# Tuning an antibody against cyanobacterial DnaJ

The target is DnaJ from Cyanophyceae, a chaperone that works with Hsp70 in protein folding. The sequence used here may represent a single domain, and the binder is an antibody Fv.

Target sequence: MFTRDKMNILSEITISYLQAILGCTVAVDTVDGEQELSIPAGTQPNTILTLENLGVPKLGNDAIRGDHLITVKVDIPTRINAEERDLLEKLAHIKGQSHGKGGLEGFLGSLFHK

Starting design: VH: EVQLVESGGGLIQPGGSLRLSCAASGFTFSKYAMSWVRQAPGKGLEWVSVILPLGKTNYADSVKGRFTISRDNSKNTLYLQMSSLRAEDTAVYYCARGDKRREDYWGQGTMVTVSS VL: DIQMTQSPFTLSASVGDRVTITCRASQSVFGKLNWYQQKPGKAPKLLIYAASNLQSGVPSRFSGSESGTDFTLTISSLQPEDFATYYCQQRHFIPSTFGQGTKVEIK

Here is the predicted structure of the unmutated complex.
């Protein structure tokens, strides 16, 4: 679904949180037909990505066009299965040591944060 | 009426090359994404490649580096150049029109057999 | 790549039966799921797009629904011409991927 803001076309695309972290390529619709949108790894929620010159042509000079601006929405799952939880908990262990009490027993002490 | 007609299939030895064509009519060819989808005998559908209206292409990993999709908008023709063919490339190859992220029209397919 | 897993692989049914085929995506595809019908020796035919929208010219006995990553194709009263293989396809992420197919056979 498109909306228009002057010469620009606005739309949204939704990706998962993992795809925002790792990057992905999605199919999107434009007024010039289907295009692809490459979503860089580390893309933040509500980032606006631009398809340059794929907006509305200027009246009387179709060589001048606005852009197609796509807001990236990021879906955070509300339910995860046991395997997914286990993997996420392992990742959190690797990274979550820095919040709270860190190295209580030197390096190995971080293995007991939960 | 929308029509897609594939041609160029046949029997080829492993390592060989073949070019498939898909003649399109009944619509403004240049405005649509065009895809190749294949089906090995007795098997399911496998997406092979797409070429978007503005020329961007993408490929399945299984064919990347060996197959090249192209289009000639002046001739309303989609192509698939296949090289370094393998036995697992044996399939019926369909061309399909992409409209709003769906393959709404398909050709009848052309058979490619890769065998010694 | 997004894995699409269909079930059942094969289904035996009689004319007039209500038939339900499922497709599970390995992750959310945000409703961009299509269903195709294929008869032996023929090209696929689009039935449903964007999970639940009926393609023009397709009988109203076909319908699609979505719950999370699970998608369902339903034929409310199976007709003789509906004996075929059905494929789901996700069309949100590139590369696009198909399920392995569900063959609907005469019981």
């Amino acid at each position: 679904m498109f909306t228009r803001d002057k010469m620009n076309i606005l739309s949204e695309i939704t990706i998962s949180y993992l795809q925002a972290i790792l990057g992905c390529t999605v199919a999107v619709d434009t007024v010039d037909g289907e295009q692809e949108l490459s979503i860089p790894a580390g893309t933040q929620p509500n980032t606006i990505l631009t398809l340059e010159n794929l907006g509305v042509p200027k009246l009387g000079n179709d060589a001048i066009r606005g852009d197609h601006l796509i807001t990236v929405k990021v879906d955070i799952p509300t339910r995860i299965n046991a395997e997914e939880r286990d993997l996420l908990e392992k990742l959190a262990h690797i990274k979550g040591q820095s919040h709270g009490k860190g190295g209580l027993e030197g390096f190995l002490g971080s293995l007991f944060h939960k | 009426e929308v029509q897609l007609v594939e041609s160029g299939g046949g029997l080829i030895q492993p390592g060989g090359s073949l070019r498939l064509s898909c003649a399109a009519s009944g619509f403004t060819f240049s405005k649509y994404a065009m895809s190749w989808v294949r089906q090995a005998p007795g098997k399911g559908l496998e997406w092979v490649s797409v070429i978007l209206p503005l020329g961007k292409t993408n490929y399945a990993d299984s064919v990347k580096g060996r197959f090249t999709i192209s289009r000639d908008n002046s001739k309303n023709t989609l192509y698939l150049q296949m090289s370094s063919l393998r036995a697992e490339d044996t399939a019926v190859y369909y061309c399909a029109r992409g409209d709003k992220r769906r393959e709404d029209y398909w050709g009848q397919g052309t058979m490619v057999t890769v065998s010694s | 790549d997004i894995q699409m897993t269909q079930s059942p692989f094969t289904l035996s049914a009689s004319v007039g039966d209500r038939v339900t085929i499922t497709c599970r995506a390995s992750q959310s595809v945000f409703g961009k799921l299509n269903w195709y019908q294929q008869k032996p020796g023929k090209a696929p035919k689009l039935l449903i797009y964007a999970a639940s929208n009926l393609q023009s010219g397709v009988p109203s006995r076909f319908s699609g629904s979505e719950s999370g990553t699970d998608f369902t194709l339903t034929i409310s009263s199976l007709q003789p011409e509906d004996f075929a293989t059905y494929y789901c396809q996700q069309r949100h992420f590139i590369p696009s991927t198909f399920g392995q197919g569900t063959k609907v056979e005469i019981k």

The site consists mostly of strands, including target residues Ile13 to Ser16, Cys24 to Asp29 and Glu34 to Glu36, with Gln19 on a nearby helix. Numbering is sequential along each chain, without an antibody numbering scheme.

All structures and effects described here come from computation, with no experimental measurement. Each variant is made from, and compared with, the best design so far, called the reference.

1. What happens with heavy-chain Leu52Ser and light-chain His92Leu? Leu52 rests on target Glu34, Gln35 and Glu36, while His92 touches target Ile13 and hydrogen-bonds to the backbones of Thr14 and Ala27. The pair is expected to help and becomes the reference. Leu92 keeps the Ile13 contact and Ala27 bond, trading the Thr14 bond for packing on Val26, whereas Ser52 hardly reaches the target. The added hydrophobic contact may explain the gain, though neither change is isolated.

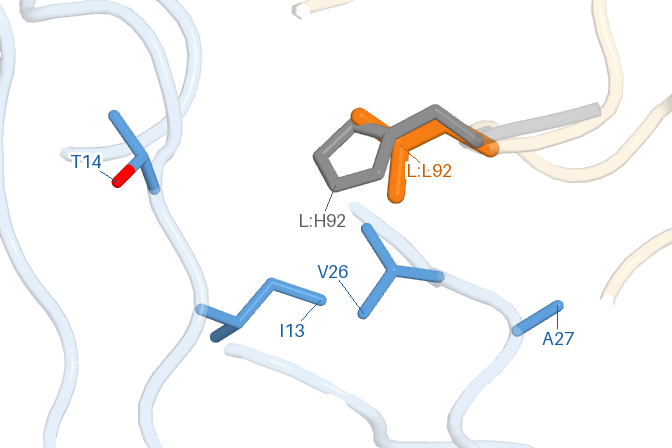
Light-chain His92Leu, with the old side chain gray, the new one orange, and target Ile13, Thr14, Val26 and Ala27 blue. These views use one predicted model apiece and draw its polar contacts as dashes; a bond that most other predictions lack is treated as absent in the text.

2. How does light-chain Phe30Ile fare? The phenylalanine lies across target Thr14, Ile15, Ser16 and Asp75. By the model, this variant is far less likely to bind. Isoleucine reaches only Thr14, suggesting that hydrophobic character is insufficient here without the breadth of the ring.

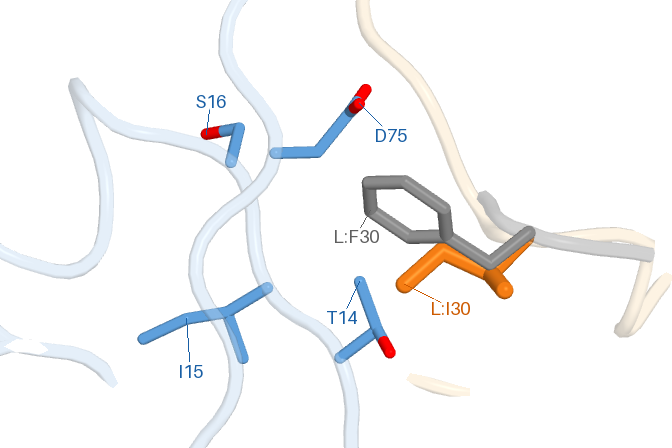
Light-chain Phe30Ile beside target Thr14, Ile15, Ser16 and Asp75.

3. What does heavy-chain Ser52Trp do? The serine only grazes target Glu34 and Gln35. The change is expected to help, and it is carried forward. Tryptophan covers target Ala27, Glu34, Gln35 and Glu36, and heavy-chain Lys56 and Arg101 regain salt bridges to Glu36 and Asp29, although some packing elsewhere is lost. Even polar side chains have carbon stems, which probably give the broad indole a surface to lie on.

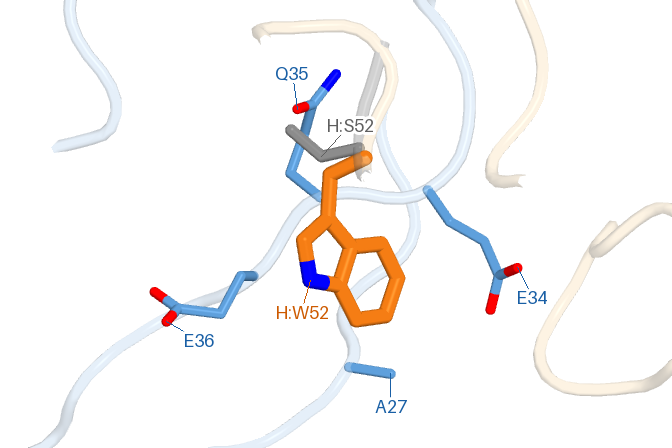
Heavy-chain Ser52Trp with target Ala27, Glu34, Gln35 and Glu36.

4. What comes of heavy-chain Lys100Ile with light-chain Phe93Ile? Lys100 brushes target Asp29 and Glu34, and Phe93 sits against Ile15, Gln19, Cys24 and Val26. Together the changes are expected to hurt. Ile100 remains peripheral, Ile93 loses Ile15 and Val26, and heavy-chain Asp99 loses its backbone hydrogen bond to Glu34. Reduced coverage of the hydrophobic patch is a plausible cause, but the lysine's removal may contribute.

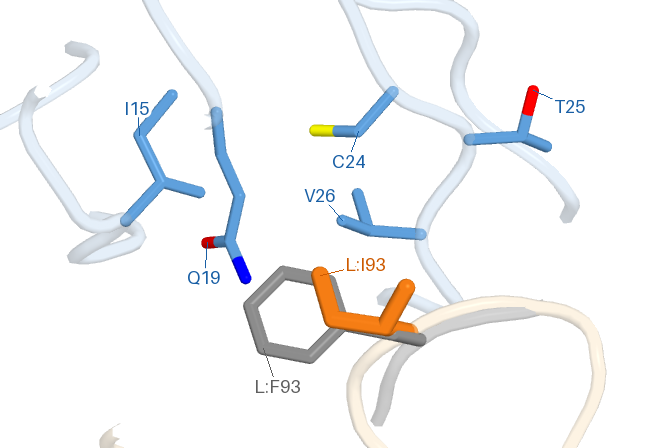
Light-chain Phe93Ile among target Ile15, Gln19, Cys24 and Val26.

5. What about light-chain Leu92Trp and Ile94Ser? Both original residues touch target Val26, and Ile94 also touches Thr25; their backbones bond to Ala27 and Thr25, respectively. The model makes binding much less likely. Both backbone bonds survive, Trp92 spreads over target Ile13 to Ile15 and bonds to Gln19, and Ser94 trades its packing partners for Glu36. However, light-chain Gln27 loses Gln19 and Phe93 loses Ile15, so the new contacts may come at their neighbors' expense.

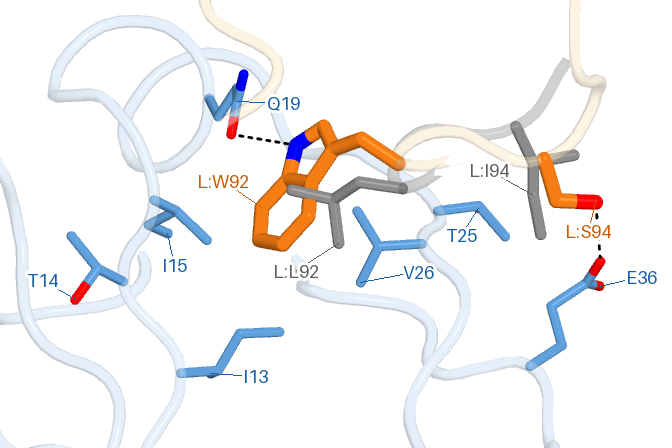
Light-chain Leu92Trp and Ile94Ser with target Ile13 to Ile15, Gln19, Thr25, Val26 and Glu36.

6. What is the effect of light-chain Arg91Tyr? The arginine forms a salt bridge with target Glu34. Replacing it is expected to hurt badly. Tyrosine merely skims target Ala27, and heavy-chain Arg101 loses its hold on Ala27 and Asp29. A neutral ring cannot replace the charge pair, which may also steady the neighboring heavy-chain loop.

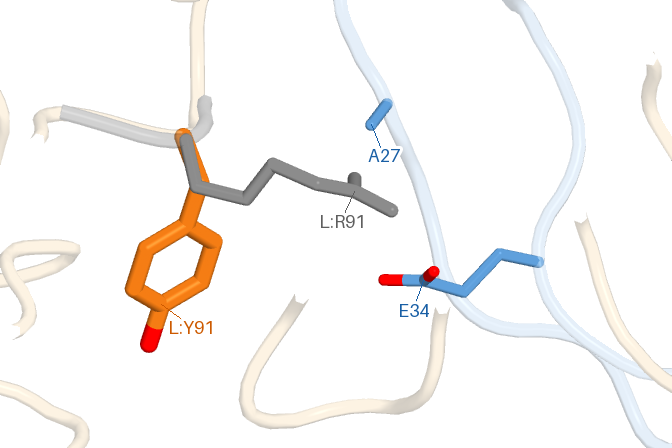
Light-chain Arg91Tyr near target Ala27 and Glu34.

7. How do heavy-chain Leu54Phe and light-chain Ile94Pro play out? Heavy-chain Leu54 meets target Gln35 and the target's own Leu54, while Ile94 touches Thr25 and Val26 and bonds to the Thr25 backbone. This variant is far less likely to bind, by the model. Its placement is too uncertain to read contacts from. Proline lacks a backbone amide hydrogen and could break the Thr25 pairing, but the larger phenylalanine might also interfere.

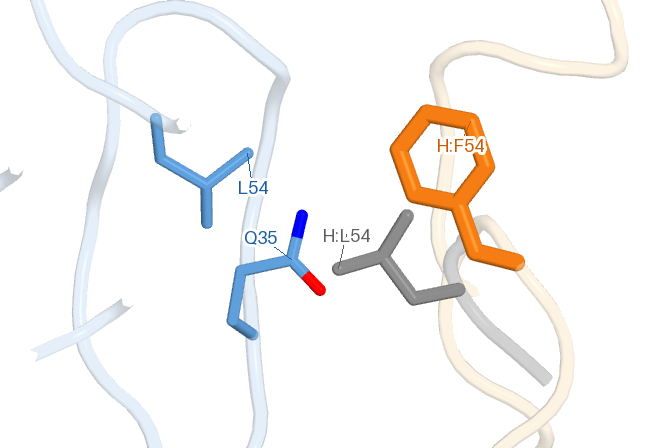
Heavy-chain Leu54Phe, laid onto the reference's pose, with target Gln35 and Leu54.

8. What follows from heavy-chain Leu54Ile and Gly98Arg? The leucine contacts target Gln35 and Leu54, and the glycine scarcely meets Glu34. The combination is expected to hurt considerably. Arg98 gains a salt bridge to Glu34, but Ile54 gives up most of its packing, heavy-chain Asp99 loses its Glu34 bond, and Arg101 leaves target Ala27. A long side chain in place of glycine may distort this loop, compounding the lost packing.

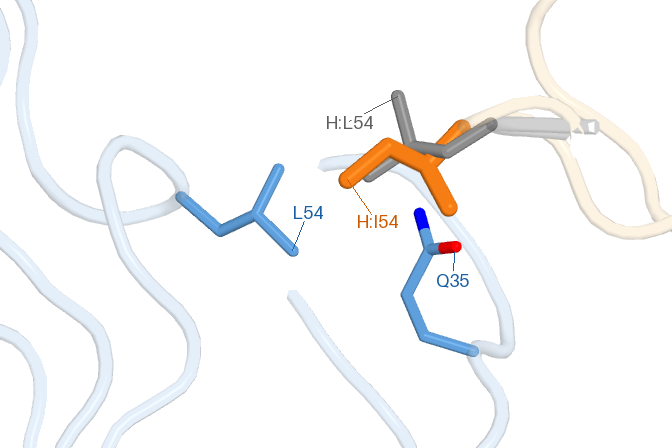
Heavy-chain Leu54Ile beside target Gln35 and Leu54.

9. Where do heavy-chain Pro53Val and light-chain Ile94Ala lead? Pro53 lies against target Glu34 and Gln35, and Ile94 against Thr25 and Val26. Binding becomes less likely in the model. Val53 contacts target Asp32, Gly33 and Glu34, adding a backbone bond to Glu34, while Ala94 retains only its Thr25 backbone bond. The cost could lie in alanine's short reach or the loss of proline's rigidity.

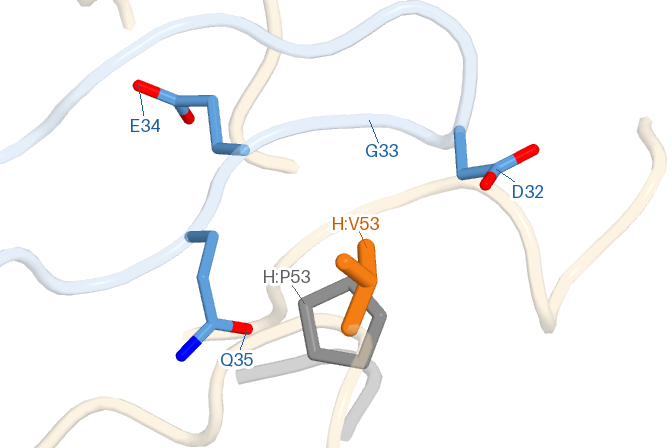
Heavy-chain Pro53Val with target Asp32, Gly33, Glu34 and Gln35.

10. What does light-chain Ile94Phe do alone? The isoleucine side chain rests on target Thr25 and Val26. The change is expected to make little difference, so the reference stays. Phenylalanine preserves the backbone bond and packs against Thr25 and Ala27, while some polar contacts elsewhere disappear. The position seems able to accommodate another large hydrophobic residue.

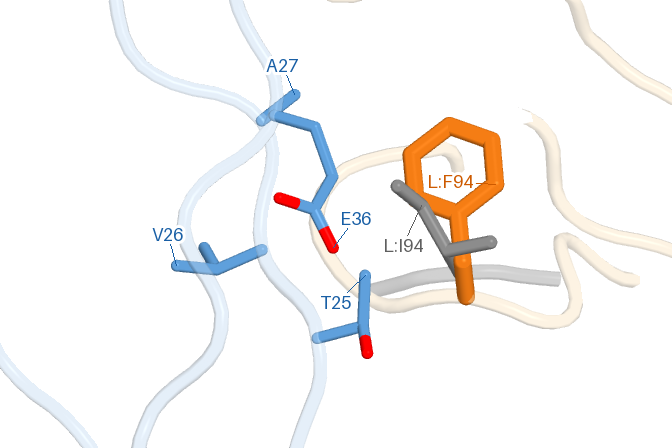
Light-chain Ile94Phe near target Thr25, Val26, Ala27 and Glu36.

11. How does heavy-chain Arg101Lys with light-chain Ile94Leu compare? Arg101 touches target Ala27, bonds to its backbone, pairs with Asp29 and makes a backbone bond to Glu34; Ile94 covers Thr25 and Val26. By the model, binding is about as likely as before, and neither change is kept. Lys101 loses only the Ala27 hydrogen bond, and Leu94 holds Thr25 but not Val26. These conservative swaps apparently preserve enough of the original chemistry.

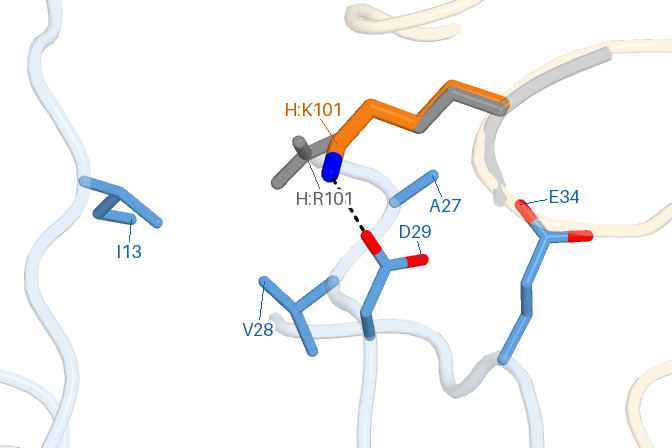
Heavy-chain Arg101Lys with target Ala27, Val28, Asp29 and Glu34.

12. What results from heavy-chain Asp99Gly and light-chain Phe93Pro? Asp99 makes a backbone bond to target Glu34, and Phe93 covers Ile15, Gln19, Cys24 and Val26. This pair is expected to hurt. Gly99 keeps the bond, but Pro93 makes only glancing contacts, and light-chain Leu92 loses its backbone bond to Ala27. Proline probably both removes packing and reshapes the loop, although a cost from glycine cannot be excluded.

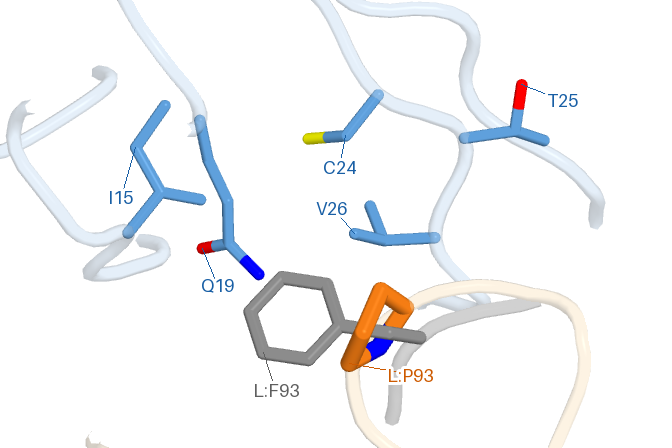
Light-chain Phe93Pro among target Ile15, Gln19, Cys24, Thr25 and Val26.

13. What if light-chain Gln27Tyr accompanies Leu92Trp? Gln27 hydrogen-bonds to target Gln19, while Leu92 touches Val26 and pairs with the Ala27 backbone. The result is much less likely to bind, according to the model. Tyr27 finds no stable partner, and Trp92 gains Ile13 but loses the backbone bond. Both variants containing Trp92 fare poorly, hinting at excess bulk, though each carries a second change.

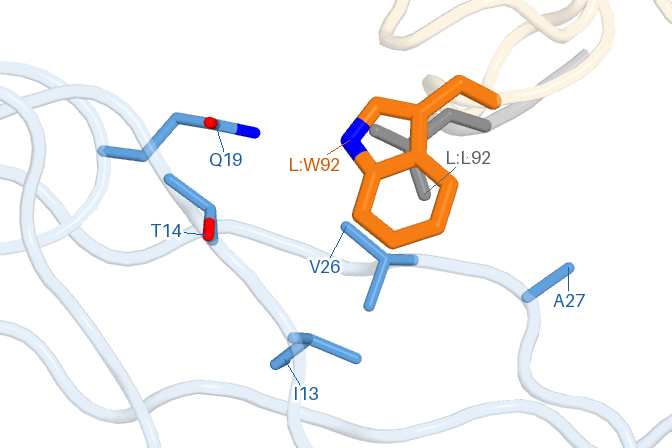
Light-chain Leu92Trp with target Ile13, Thr14, Gln19, Val26 and Ala27.

14. How does the interface respond to light-chain Leu92Lys? Again, the leucine contacts target Val26 and bonds to Ala27. The change is expected neither to help nor to hurt, and leucine stays. Lysine keeps both interactions and adds a bond to the Thr14 backbone, while heavy-chain Arg101 loses its Ala27 bond. Lysine's flexible carbon stem likely stands in for leucine.

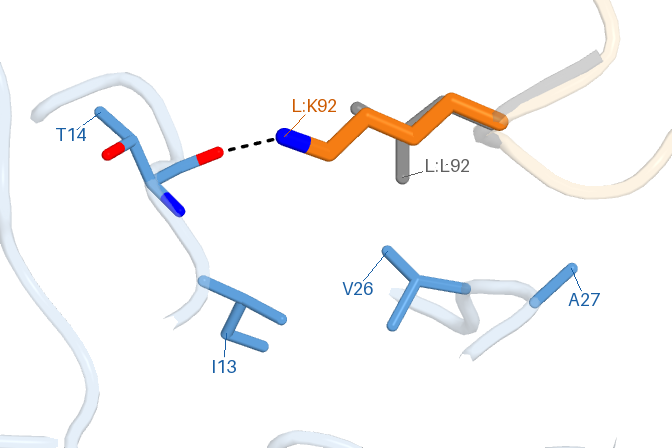
Light-chain Leu92Lys beside target Ile13, Thr14, Val26 and Ala27.

15. What do heavy-chain Pro53Tyr and light-chain Phe93Trp bring? Pro53 touches target Glu34 and Gln35, and Phe93 meets Ile15, Gln19, Cys24 and Val26. They are expected to hurt a great deal. Tyr53 shifts to target Asp32, Gly33 and Glu34, while Trp93 keeps the same partners. The contacts do not explain so large a drop, though both variants that replace Pro53 lose ground.

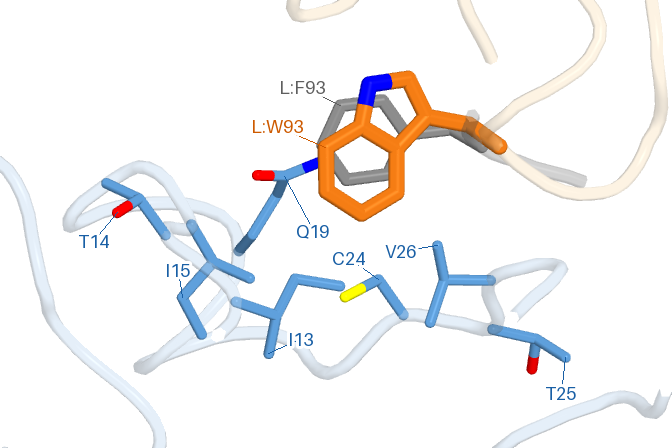
Light-chain Phe93Trp among target Ile15, Gln19, Cys24 and Val26.

16. What happens with heavy-chain Arg101Trp and light-chain Phe93Tyr? Arg101 engages target Ala27 and Glu34 and forms a salt bridge with Asp29; Phe93 lies on Ile15, Gln19, Cys24 and Val26. This variant is more likely to bind, by the model, and becomes the reference. Trp101 keeps the hydrogen bonds and packs along Ala27, Val28 and Asp29, while heavy-chain Lys100 takes over the salt bridge. Tyr93 retains the ring's contacts and bonds to the backbone of target Ser16, and light-chain Gln27 switches from Gln19 to Ser16. Either change, or both, may supply the gain.

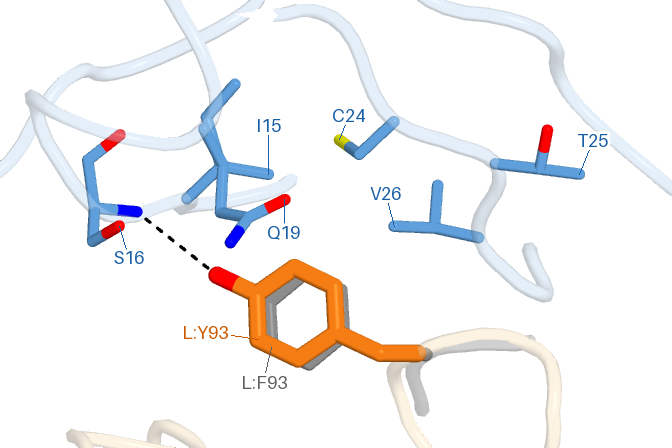
Light-chain Phe93Tyr with target Ile15, Ser16, Gln19, Cys24 and Val26.

Variant 16 is the best overall, differing from the start by heavy-chain Leu52Trp and Arg101Trp and light-chain His92Leu and Phe93Tyr. Its interface is predicted with confidence, and by the model it is far more likely to bind than the starting design.

Final design: VH: EVQLVESGGGLIQPGGSLRLSCAASGFTFSKYAMSWVRQAPGKGLEWVSVIWPLGKTNYADSVKGRFTISRDNSKNTLYLQMSSLRAEDTAVYYCARGDKWREDYWGQGTMVTVSS VL: DIQMTQSPFTLSASVGDRVTITCRASQSVFGKLNWYQQKPGKAPKLLIYAASNLQSGVPSRFSGSESGTDFTLTISSLQPEDFATYYCQQRLYIPSTFGQGTKVEIK

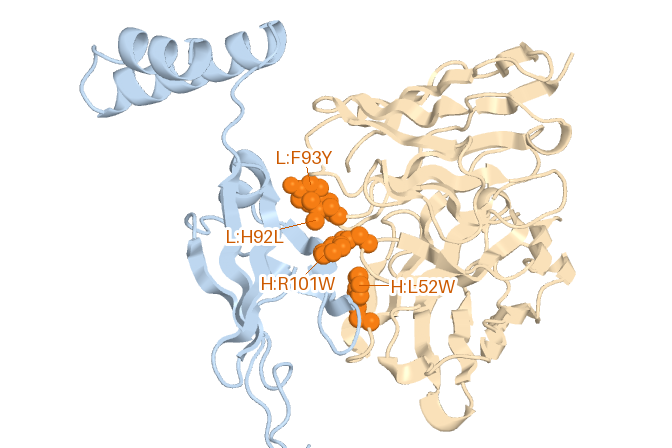
The final complex, with the target pale blue, the binder pale orange and side chains that differ from the start as orange spheres.

So what does this target want? On the light chain, the predictions favor aromatic rings: Phe30 over target Thr14 to Ser16, and tyrosine or phenylalanine at 93 over Ile15, Gln19, Cys24 and Val26. Light-chain positions 92 and 94 pair their backbones with target Ala27 and Thr25. Leucine or lysine suits the former, and isoleucine, leucine or phenylalanine the latter.

On the heavy chain, the predictions favor broad packing from Trp52 across target Glu34 to Glu36, supported by Pro53 and Leu54, with Trp101 along Ala27 to Asp29 in the best combination. Positive residues complement the target's acids: light-chain Arg91 meets Glu34, and heavy-chain Lys31, Lys56 and Lys100 meet Asp32, Glu36 and Asp29.

The clearest predicted losses come from giving up light-chain Phe30 or Arg91. Paired changes suggest, less firmly, avoiding tryptophan at light-chain 92, nonaromatic residues or tryptophan at 93, and small residues or proline at 94, and leaving heavy-chain Pro53, Leu54 and Gly98 in place. Overall, the predictions favor added packing that preserves the backbone pairing and keeps the target's acids partnered.